# Side chain by side chain: a minibinder for an M23 peptidase domain

The target is the Peptidase M23 domain-containing protein from Novosphingobium.

Target sequence: MRFRLAATLLLLPAGLAAHAQPEDLLPKRSAPAPRKPAPAPAQPPAKRETGAPRLVWPTSGAVTAKFGAPVKGLPNNGIDLAAFAGMTVHAAAAGKVVFAGTEPERFGQLILIEHTGGWVTAYAYLGQVKIKEGQTVKARQIIARIGKSGEAKRPGLHFELRKGTSPRNPALYLPIRL

Starting minibinder sequence: SREENRKLIKKKAKKLYKRLKKLVKGDEEFARDLLAFLMYRLEEAEENGIEVDEEMIENIAEGMDPENKKIVFEALKQ

In silico complex, binder last:
């Protein structure tokens, strides 16, 4: 049985228009965000980068694993949050849903949202997914509910922030919450 | 001191657990899960110098079922 990782091999936009146009000389739109990030660099940026979207917390869950901490023997490409099954998951920023479905190896039920500037947020280990690929979402919009899919051992959320395919520490971009 | 802080945390956790068990009518598994969740969130607030008021409690309980929100409010109310 083939995994849905085949979409990673098709990072380029499907099918340019049937005929060449002057716009073919313009900078192309970003490739669709891959389902899996590039391997984390040994030393990711220590400070928040300019141009990143303003994030809100995607769930009220508690951080149990920080960015870069070992998770199953590998550096965490995001943060893990413990929560209760059925709690709401919210879009961390406005954007377009570029993936919503099952990633069978690690993430289980997964949403990817592309934001301005080539930034991407990923929401993994989800239960019920409430949005579809191609939808536009607002910040704080409910997009899923907490579940226990993929590699999750307890109800929770795996949340990633990426610049293109490169993981970034979400804690640098999330606000201090009340 | 670090040792004094750990003792305080354990004391707060024991007190909170007693309240949770009462509110969930002896469902110990749920009480323990809820305790862990609340303690993590309360530690985050303390690390950031944020006092636990009604607004903070509302934020902690965001996305929960109404019954569970009620339990959280009752448990964190002094």
């Amino acid at each position: 049985m083939r995994f849905r990782l085949a979409a990673t091999l098709l990072l380029l936009p499907a099918g340019l228009a049937a005929h060449a146009q002057p716009e073919d000389l313009l900078p192309k739109r970003s490739a669709p965000a891959p389902r899996k990030p590039a391997p984390a660099p040994a030393q990711p940026p220590a400070k928040r980068e300019t141009g990143a979207p303003r994030l809100v917390w995607p769930t009220s869950g508690a951080v149990t694993a920080k960015f870069g901490a070992p998770v199953k023997g590998l550096p965490n490409n995001g943060i893990d949050l413990a929560a209760f099954a059925g709690m709401t998951v919210h879009a961390a920023a406005a954007g377009k849903v570029v993936f919503a479905g099952t990633e069978p190896e690690r993430f289980g039920q997964l949403i990817l949202i592309e934001h301005t500037g080539g930034w991407v947020t990923a929401y993994a280990y989800l239960g019920q997914v409430k949005i579809k690929e191609g939808q536009t979402v607002k910040a704080r919009q409910i997009i899923a509910r907490i579940g226990k899919s993929g590699e999750a051992k307890r109800p929770g959320l795996h949340f990633e922030l990426r610049k293109g395919t490169s993981p970034r520490n979400p804690a640098l971009y999330l606000p201090i919450r009340l | 001191s670090r040792e004094e802080n750990r003792k305080l945390i354990k004391k707060k956790a024991k007190k909170l657990y007693k309240r949770l068990k009462k509110l969930v009518k002896g469902d110990e598994e749920f009480a323990r899960d809820l305790l862990a969740f609340l303690m993590y969130r309360l530690e985050e607030a303390e690390e950031n110098g944020i006092e636990v008021d009604e607004e903070m409690i509302e934020n902690i309980a965001e996305g929960m079922d109404p019954e569970n929100k009620k339990i959280v409010f009752e448990a964190l109310k002094q």

All structures here, and all verdicts on whether a change helps or hurts binding, are computed rather than measured.

## The aromatic side chains of helix 2

The first step is Tyr40Ile, in the binder's second helix. In predicted binding it underperforms the running best, which for now is the starting design.

Tyr40 lies against Ala62 and Thr64 on a strand of the target. With isoleucine there, the binder cannot be placed on the target with confidence. The shorter, branched side chain may cover too little of the strand in this version of the design, though there is no reliable structure to check that against. Tyrosine stays.

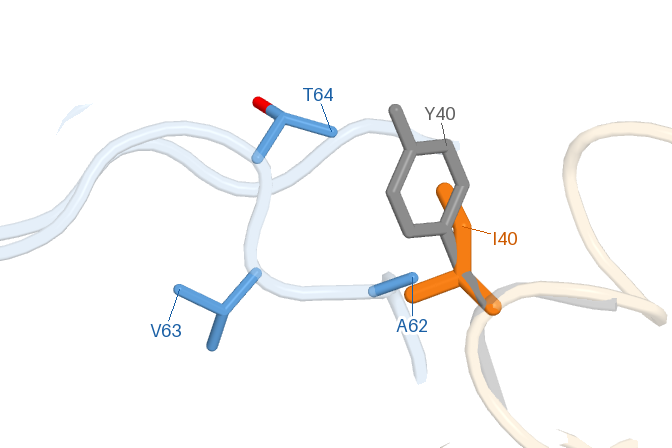
Tyr40Ile laid onto the earlier design's pose, with the old side chain in gray, the new one in orange, and target residues Ala62, Val63 and Thr64 in blue. Here and below, any dashes link polar atoms that lie close in one sampled model; the text follows the consensus of the predictions, so the two can differ.

The next step is Phe30Tyr, earlier in the same helix. Set against the running best, its predicted affinity comes out far behind.

Binder Phe30 joins its neighbors Asp33, Leu34 and Phe37 around Phe84, a loop residue of the target. Tyrosine adds only a hydroxyl group, yet the variant has no dependable bound pose. A hydroxyl needs both room and a hydrogen-bonding partner, and this largely nonpolar cluster may offer neither. Phe30 is kept.

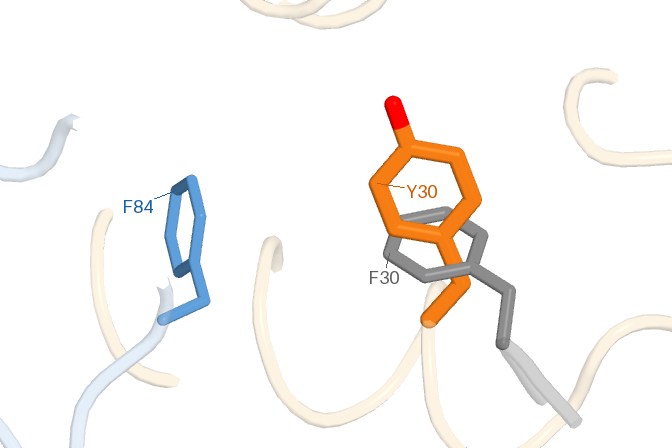
Phe30Tyr on the binder, beside target Phe84.

## Position 41 and the target backbone

Step three, Arg41Trp in helix 2, is a predicted gain for binding.

Binder Arg41 hydrogen-bonds to the backbone of target Ser60 and Leu178 and rests against target Ala62 and Arg177, which puts two positive charges close together. Tryptophan keeps the bond to Ser60 and spreads its ring over target Ser60, Gly61, Ala62, Arg177 and Leu178. Broader packing and relief from charge repulsion are both plausible reasons for the gain.

The surroundings shift too. Binder Phe37 and Tyr40 pick up target Ala82, while Tyr40 leaves target Ala62, binder Asn59 leaves target Leu178, and binder Glu44 loses its salt bridge to target Arg177. This variant becomes the running best.

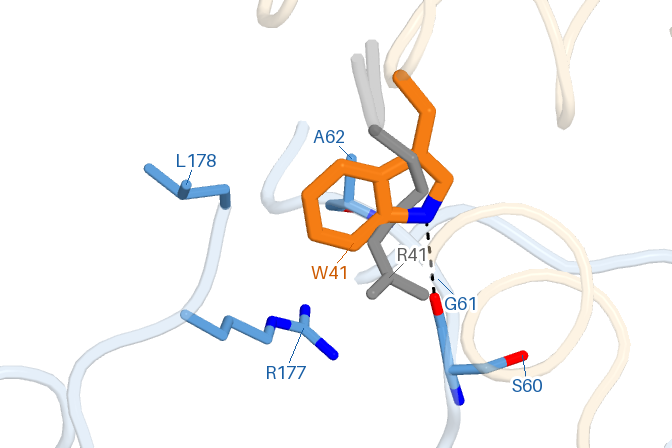
Arg41Trp among target residues Ser60, Gly61, Ala62, Arg177 and Leu178.

Step four pairs the reversal Trp41Arg with Ala75Val in helix 4. This binder is predicted to hold the target more tightly than the running best.

The restored arginine again bonds to the backbone of target Ser60 and Leu178, and it lies against target Gly61 and Ala62, with the like charge of Arg177 still nearby. Binder position 75 has no consistent contact with the target as either alanine or valine.

The result differs from the starting design only by Ala75Val, and it outranks a variant that already beat the start. Valine therefore earns the credit relative to the start, although the contacts do not explain why. It may improve the binder's internal packing. Nothing here shows that arginine beats tryptophan, since Trp41 is not tested alongside Val75. Arg41 and Val75 are carried forward.

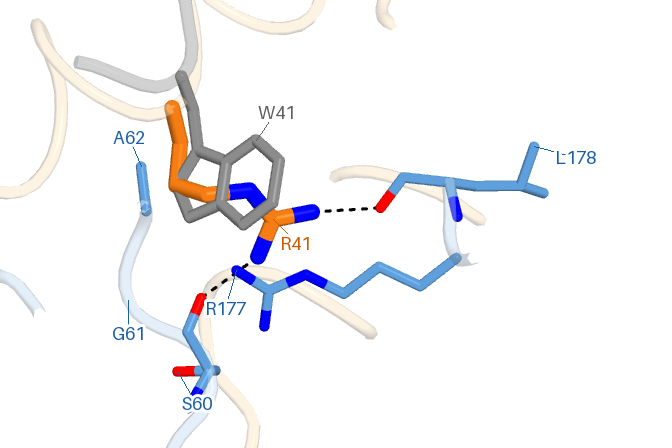
Trp41Arg, shown with target Ser60, Gly61, Ala62, Arg177 and Leu178.

In step five, Arg41Ser is classed by the prediction as affinity-lowering.

Serine only grazes target Ala62 and makes neither of arginine's hydrogen bonds to the target backbone. Other contacts rearrange: binder Tyr40 gains a hydrogen bond to target Arg154, for example, while binder Gly63 loses its backbone bond to target Thr88. Removing the positive charge is evidently not enough. Arginine and tryptophan can both reach the backbone of target Ser60 and fill the space around it, and serine is probably too short for either job. Arg41 remains.

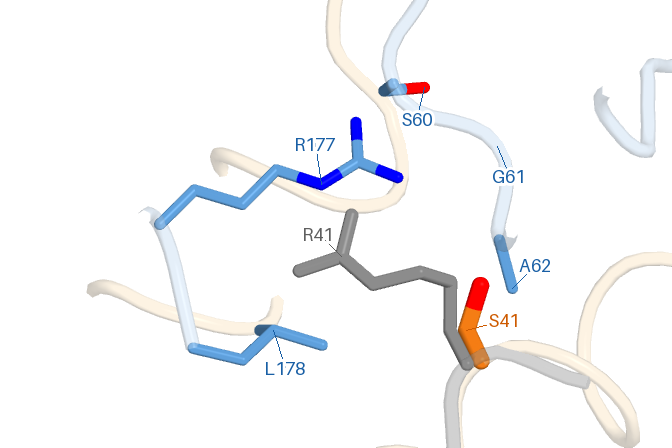
Arg41Ser, with target Ser60, Gly61, Ala62, Arg177 and Leu178 drawn around it.

## Polar side chains around the interface

Step six combines Glu44Ile in helix 2 with Asn59Arg in helix 3. Think of the pair as a large downgrade to predicted binding.

In the running best, Glu44 leans on target Ala62, and Asn59 just brushes target Ser60 and Leu178. The double variant yields no trustworthy complex. It removes a negative charge and adds a positive one in the neighborhood of target Arg177, which could be unfavorable, but this step cannot divide the blame between the substitutions. Neither is kept.

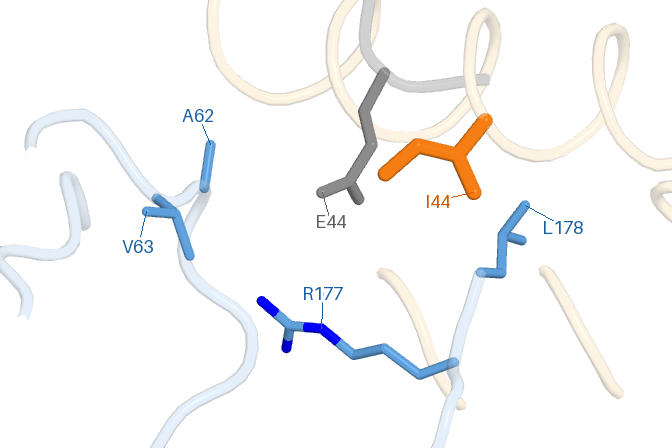
Glu44Ile near target Ala62, Val63, Arg177 and Leu178.

Step seven makes the single substitution Glu44Met. Its computed binding underperforms the running best by a wide margin.

Methionine is flexible, comfortable in helices and capable in principle of replacing glutamate's contact with target Ala62. Even so, the binder's placement becomes uncertain. This suggests that the carboxylate matters, which would also fit the previous step. Glu44 forms a salt bridge with target Arg177 in the starting design, and even without that bridge it may offset the repulsion between Arg177 and binder Arg41. Glutamate stays.

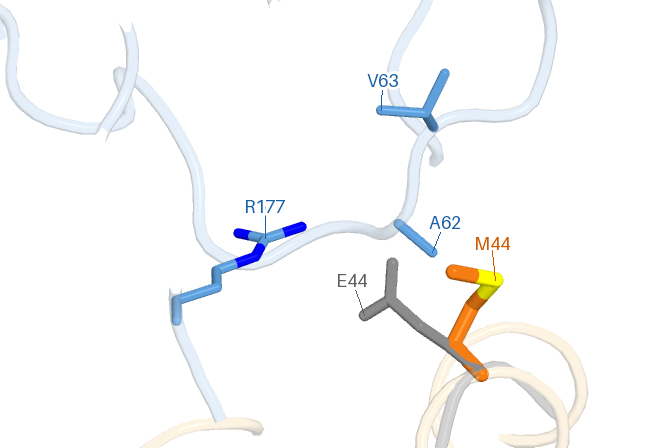
Glu44Met laid onto the earlier design's pose, with target Ala62, Val63 and Arg177.

Step eight is Asp33Gly in helix 2, and its modelled affinity comes out far behind that of the running best.

Binder Asp33 forms a salt bridge with target Arg154 and sits against target Pro155. Glycine has no side chain for either contact, and no convincing pose emerges. Glycine also tends to destabilize helices, so the cost could come from the lost charge pair, a looser helix or both. Asp33 is retained.

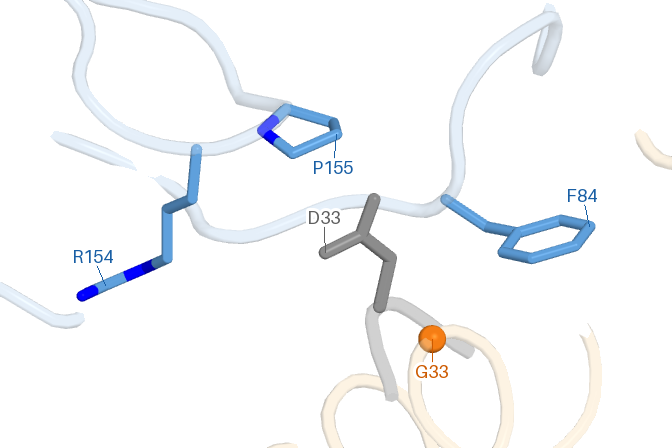
Asp33Gly alongside target Phe84, Arg154 and Pro155.

Step nine, Asp65Asn in the loop after the binder's third helix, is a predicted loss for binding.

Asp65 pairs with Arg145 on a target strand. Asparagine has nearly the same size and shape but no charge, and it makes no lasting contact with the target. Because so little else about the side chain changes, the missing salt bridge is the likely cause. The running best keeps its aspartate.

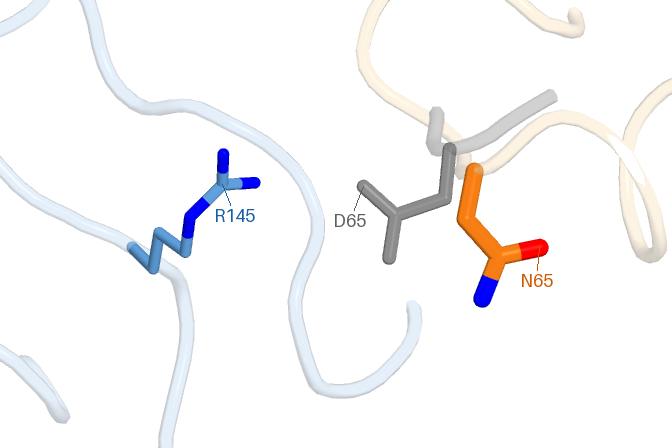
Asp65Asn and target Arg145.

## Where helix 2 meets the target's strands

Step ten is Phe37His. This binder is expected to hold the target far more loosely than the running best.

Phe37 sits at the center of the interface, touching target Ser60, Gly61, Ala82, Ala83, Phe84 and Met87. Small and nonpolar residues like these make a good seat for a flat, hydrophobic ring. Histidine is also flat, but it is smaller and has nitrogens that are costly to bury without partners. That may be why the variant has no well-defined bound position. Phe37 stays.

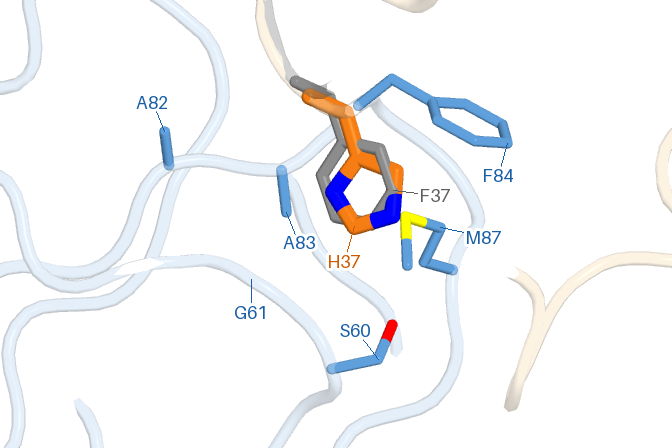
Phe37His amid target Ser60, Gly61, Ala82, Ala83, Phe84 and Met87.

Step eleven tries Tyr40Ile on the current running best. Here the prediction marks it as affinity-enhancing.

In this background, tyrosine lies against target Thr64 and Ala82, whereas isoleucine settles on target Ala62, a natural partner for an aliphatic side chain. Along the helix, binder Phe37, Glu44 and Asn48 gain contacts with target Ala62, Arg177 and Ile176, respectively. In exchange, Phe37 gives up target Ser60 and Ala82, and binder Asp33 gives up target Pro155.

The same substitution ranks worse in step one, and the only sequence difference between the two backgrounds is Ala75Val. Perhaps valine helps the helices sit in a way that suits the smaller side chain, but the contacts do not establish that link. A verdict on a substitution applies to the design in which it is made. Ile40 joins the running best.

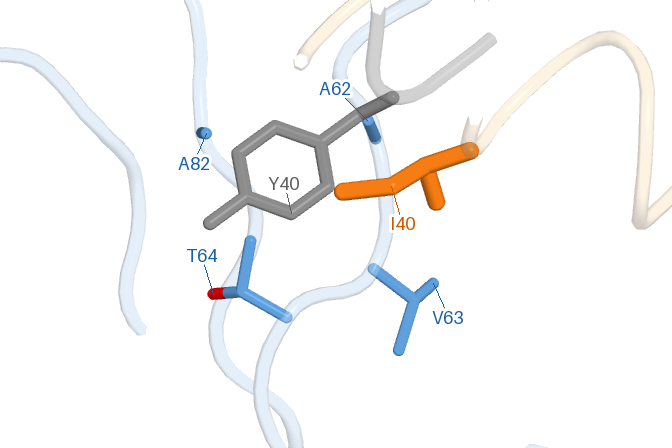
Tyr40Ile with target Ala62, Val63, Thr64 and Ala82.

## Around target Ser60 and the C-terminal tail

Step twelve is Glu62Tyr, in the binder's loop after helix 3. Think of it as a major downgrade to modelled binding.

Binder Glu62 makes a backbone hydrogen bond to target Ser60 and a salt bridge with target Arg140. Tyrosine preserves the backbone bond but trades the bridge for packing against target His90. The contacts that binder Phe37, Glu44 and Asn48 gained in the previous step also disappear.

There are additions, as Phe37 meets target Ala82 and Ala83 and binder Asp65 pairs with target Arg145, but they apparently do not make up for the lost charge pair and the altered seating of helix 2. Glu62 is kept.

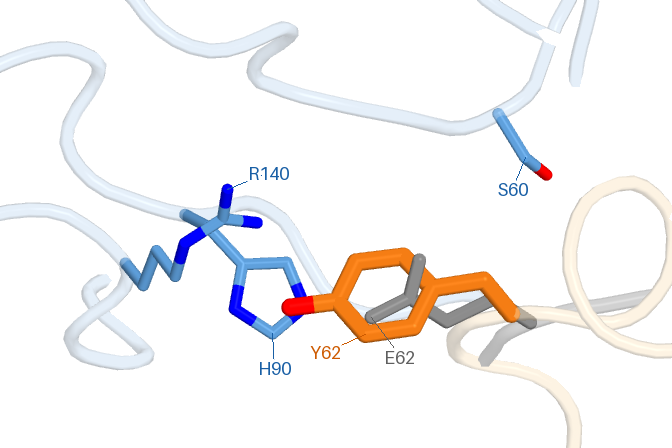
Glu62Tyr near target Ser60, His90 and Arg140.

Step thirteen tests Arg41Ser with Ile40 as its neighbor. In predicted binding it falls far short of the running best.

Arginine here still links the backbones of target Ser60 and Leu178 while resting on target Ala62 and Arg177. With serine, no reliable complex is found, and the penalty is larger than in step five. One possible reason is that binder Tyr40 offers a compensating hydrogen bond to target Arg154 in that earlier variant, which isoleucine cannot do. Arg41 stays.

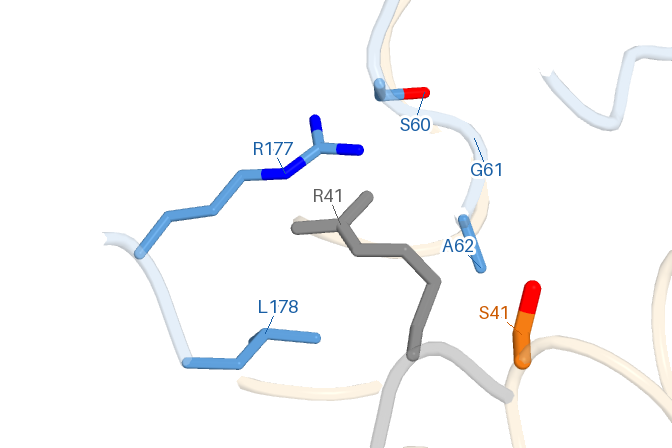
Arg41Ser beside target residues Ser60, Gly61, Ala62, Arg177 and Leu178.

Step fourteen is Asn48Met, toward the end of helix 2. Its computed affinity comes out far behind the running best.

Binder Asn48 touches target Ile176, so a hydrophobic replacement might look like a good match. Instead, the variant cannot be positioned with any certainty, and that contact does not explain why. Asparagine often helps terminate helices, so a role in the binder's own shape is possible. Asn48 is retained.

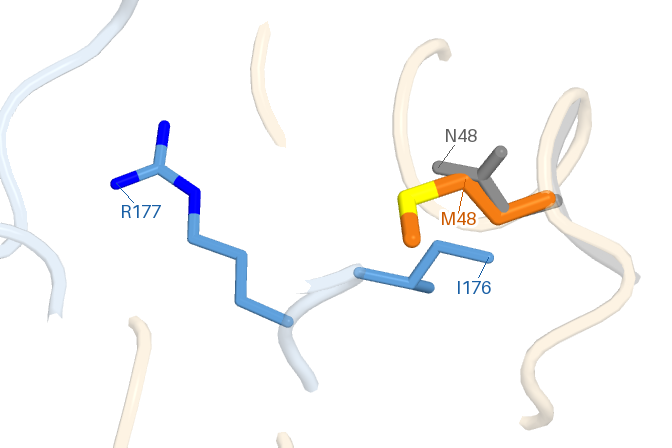
Asn48Met laid onto the earlier design's pose, next to target Ile176 and Arg177.

Step fifteen, Met56Tyr in helix 3, is a predicted gain for binding.

Both side chains lie against Leu178, the last residue of the target chain. No new contact partner appears, and binder Glu44 stops packing against target Arg177, although the two form a salt bridge in the resulting structure. The contacts alone do not account for the gain. A broad, rigid ring may simply give the leucine a better surface than flexible methionine does. Tyr56 is carried forward.

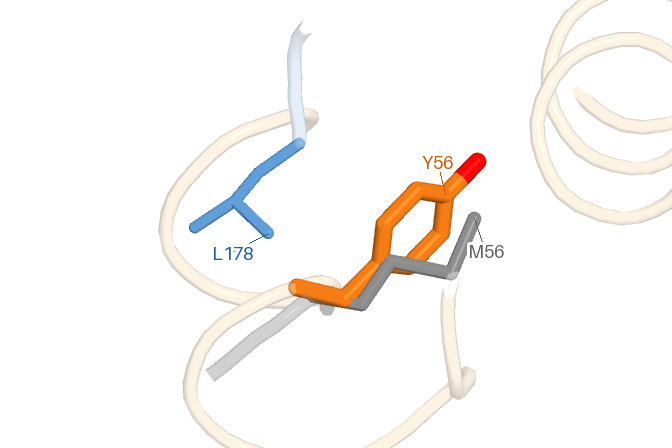
Met56Tyr at target Leu178, with the earlier binder laid onto the variant's pose.

## The whole interface

The best design overall carries Tyr40Ile, Met56Tyr and Ala75Val. It ranks far above the start in predicted binding, and its interface is modelled with confidence.

Final sequence: SREENRKLIKKKAKKLYKRLKKLVKGDEEFARDLLAFLMIRLEEAEENGIEVDEEYIENIAEGMDPENKKIVFEVLKQ

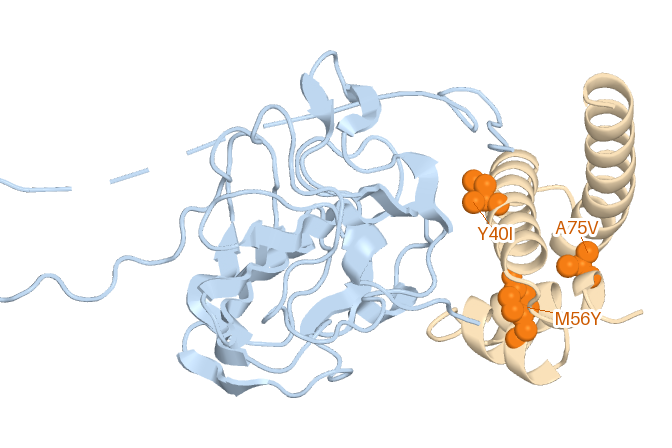
The final complex, with the target in pale blue, the binder in pale orange and the side chains that differ from the start as orange spheres.

The predictions favor a binder that covers two hydrophobic landmarks on this target. Target Phe84 is surrounded by binder Phe30, Leu34, Phe37 and Met64, with plain phenylalanine preferred to the more polar rings tried at positions 30 and 37. Target Leu178 is held by binder positions 50, 55, 56 and 59, with tyrosine preferred to methionine at 56.

Between these patches, the predictions favor a large hydrogen-bond donor at binder position 41, such as arginine or tryptophan, that can reach the backbone of target Ser60. Isoleucine at binder position 40 suits target Ala62, but it is favored only in the design that also has Val75, a residue with no steady target contact.

They also favor acidic side chains facing the target's arginines: binder Asp33, Glu44, Glu62 and Asp65 opposite target Arg154, Arg177, Arg140 and Arg145, respectively. Not every bridge appears in every structure, yet every variant that removes one of these acids ranks lower. The changes to avoid are neutralizing those charges, adding polarity to the rings around target Phe84, shrinking binder position 41 to serine, and replacing binder Asn48 with methionine.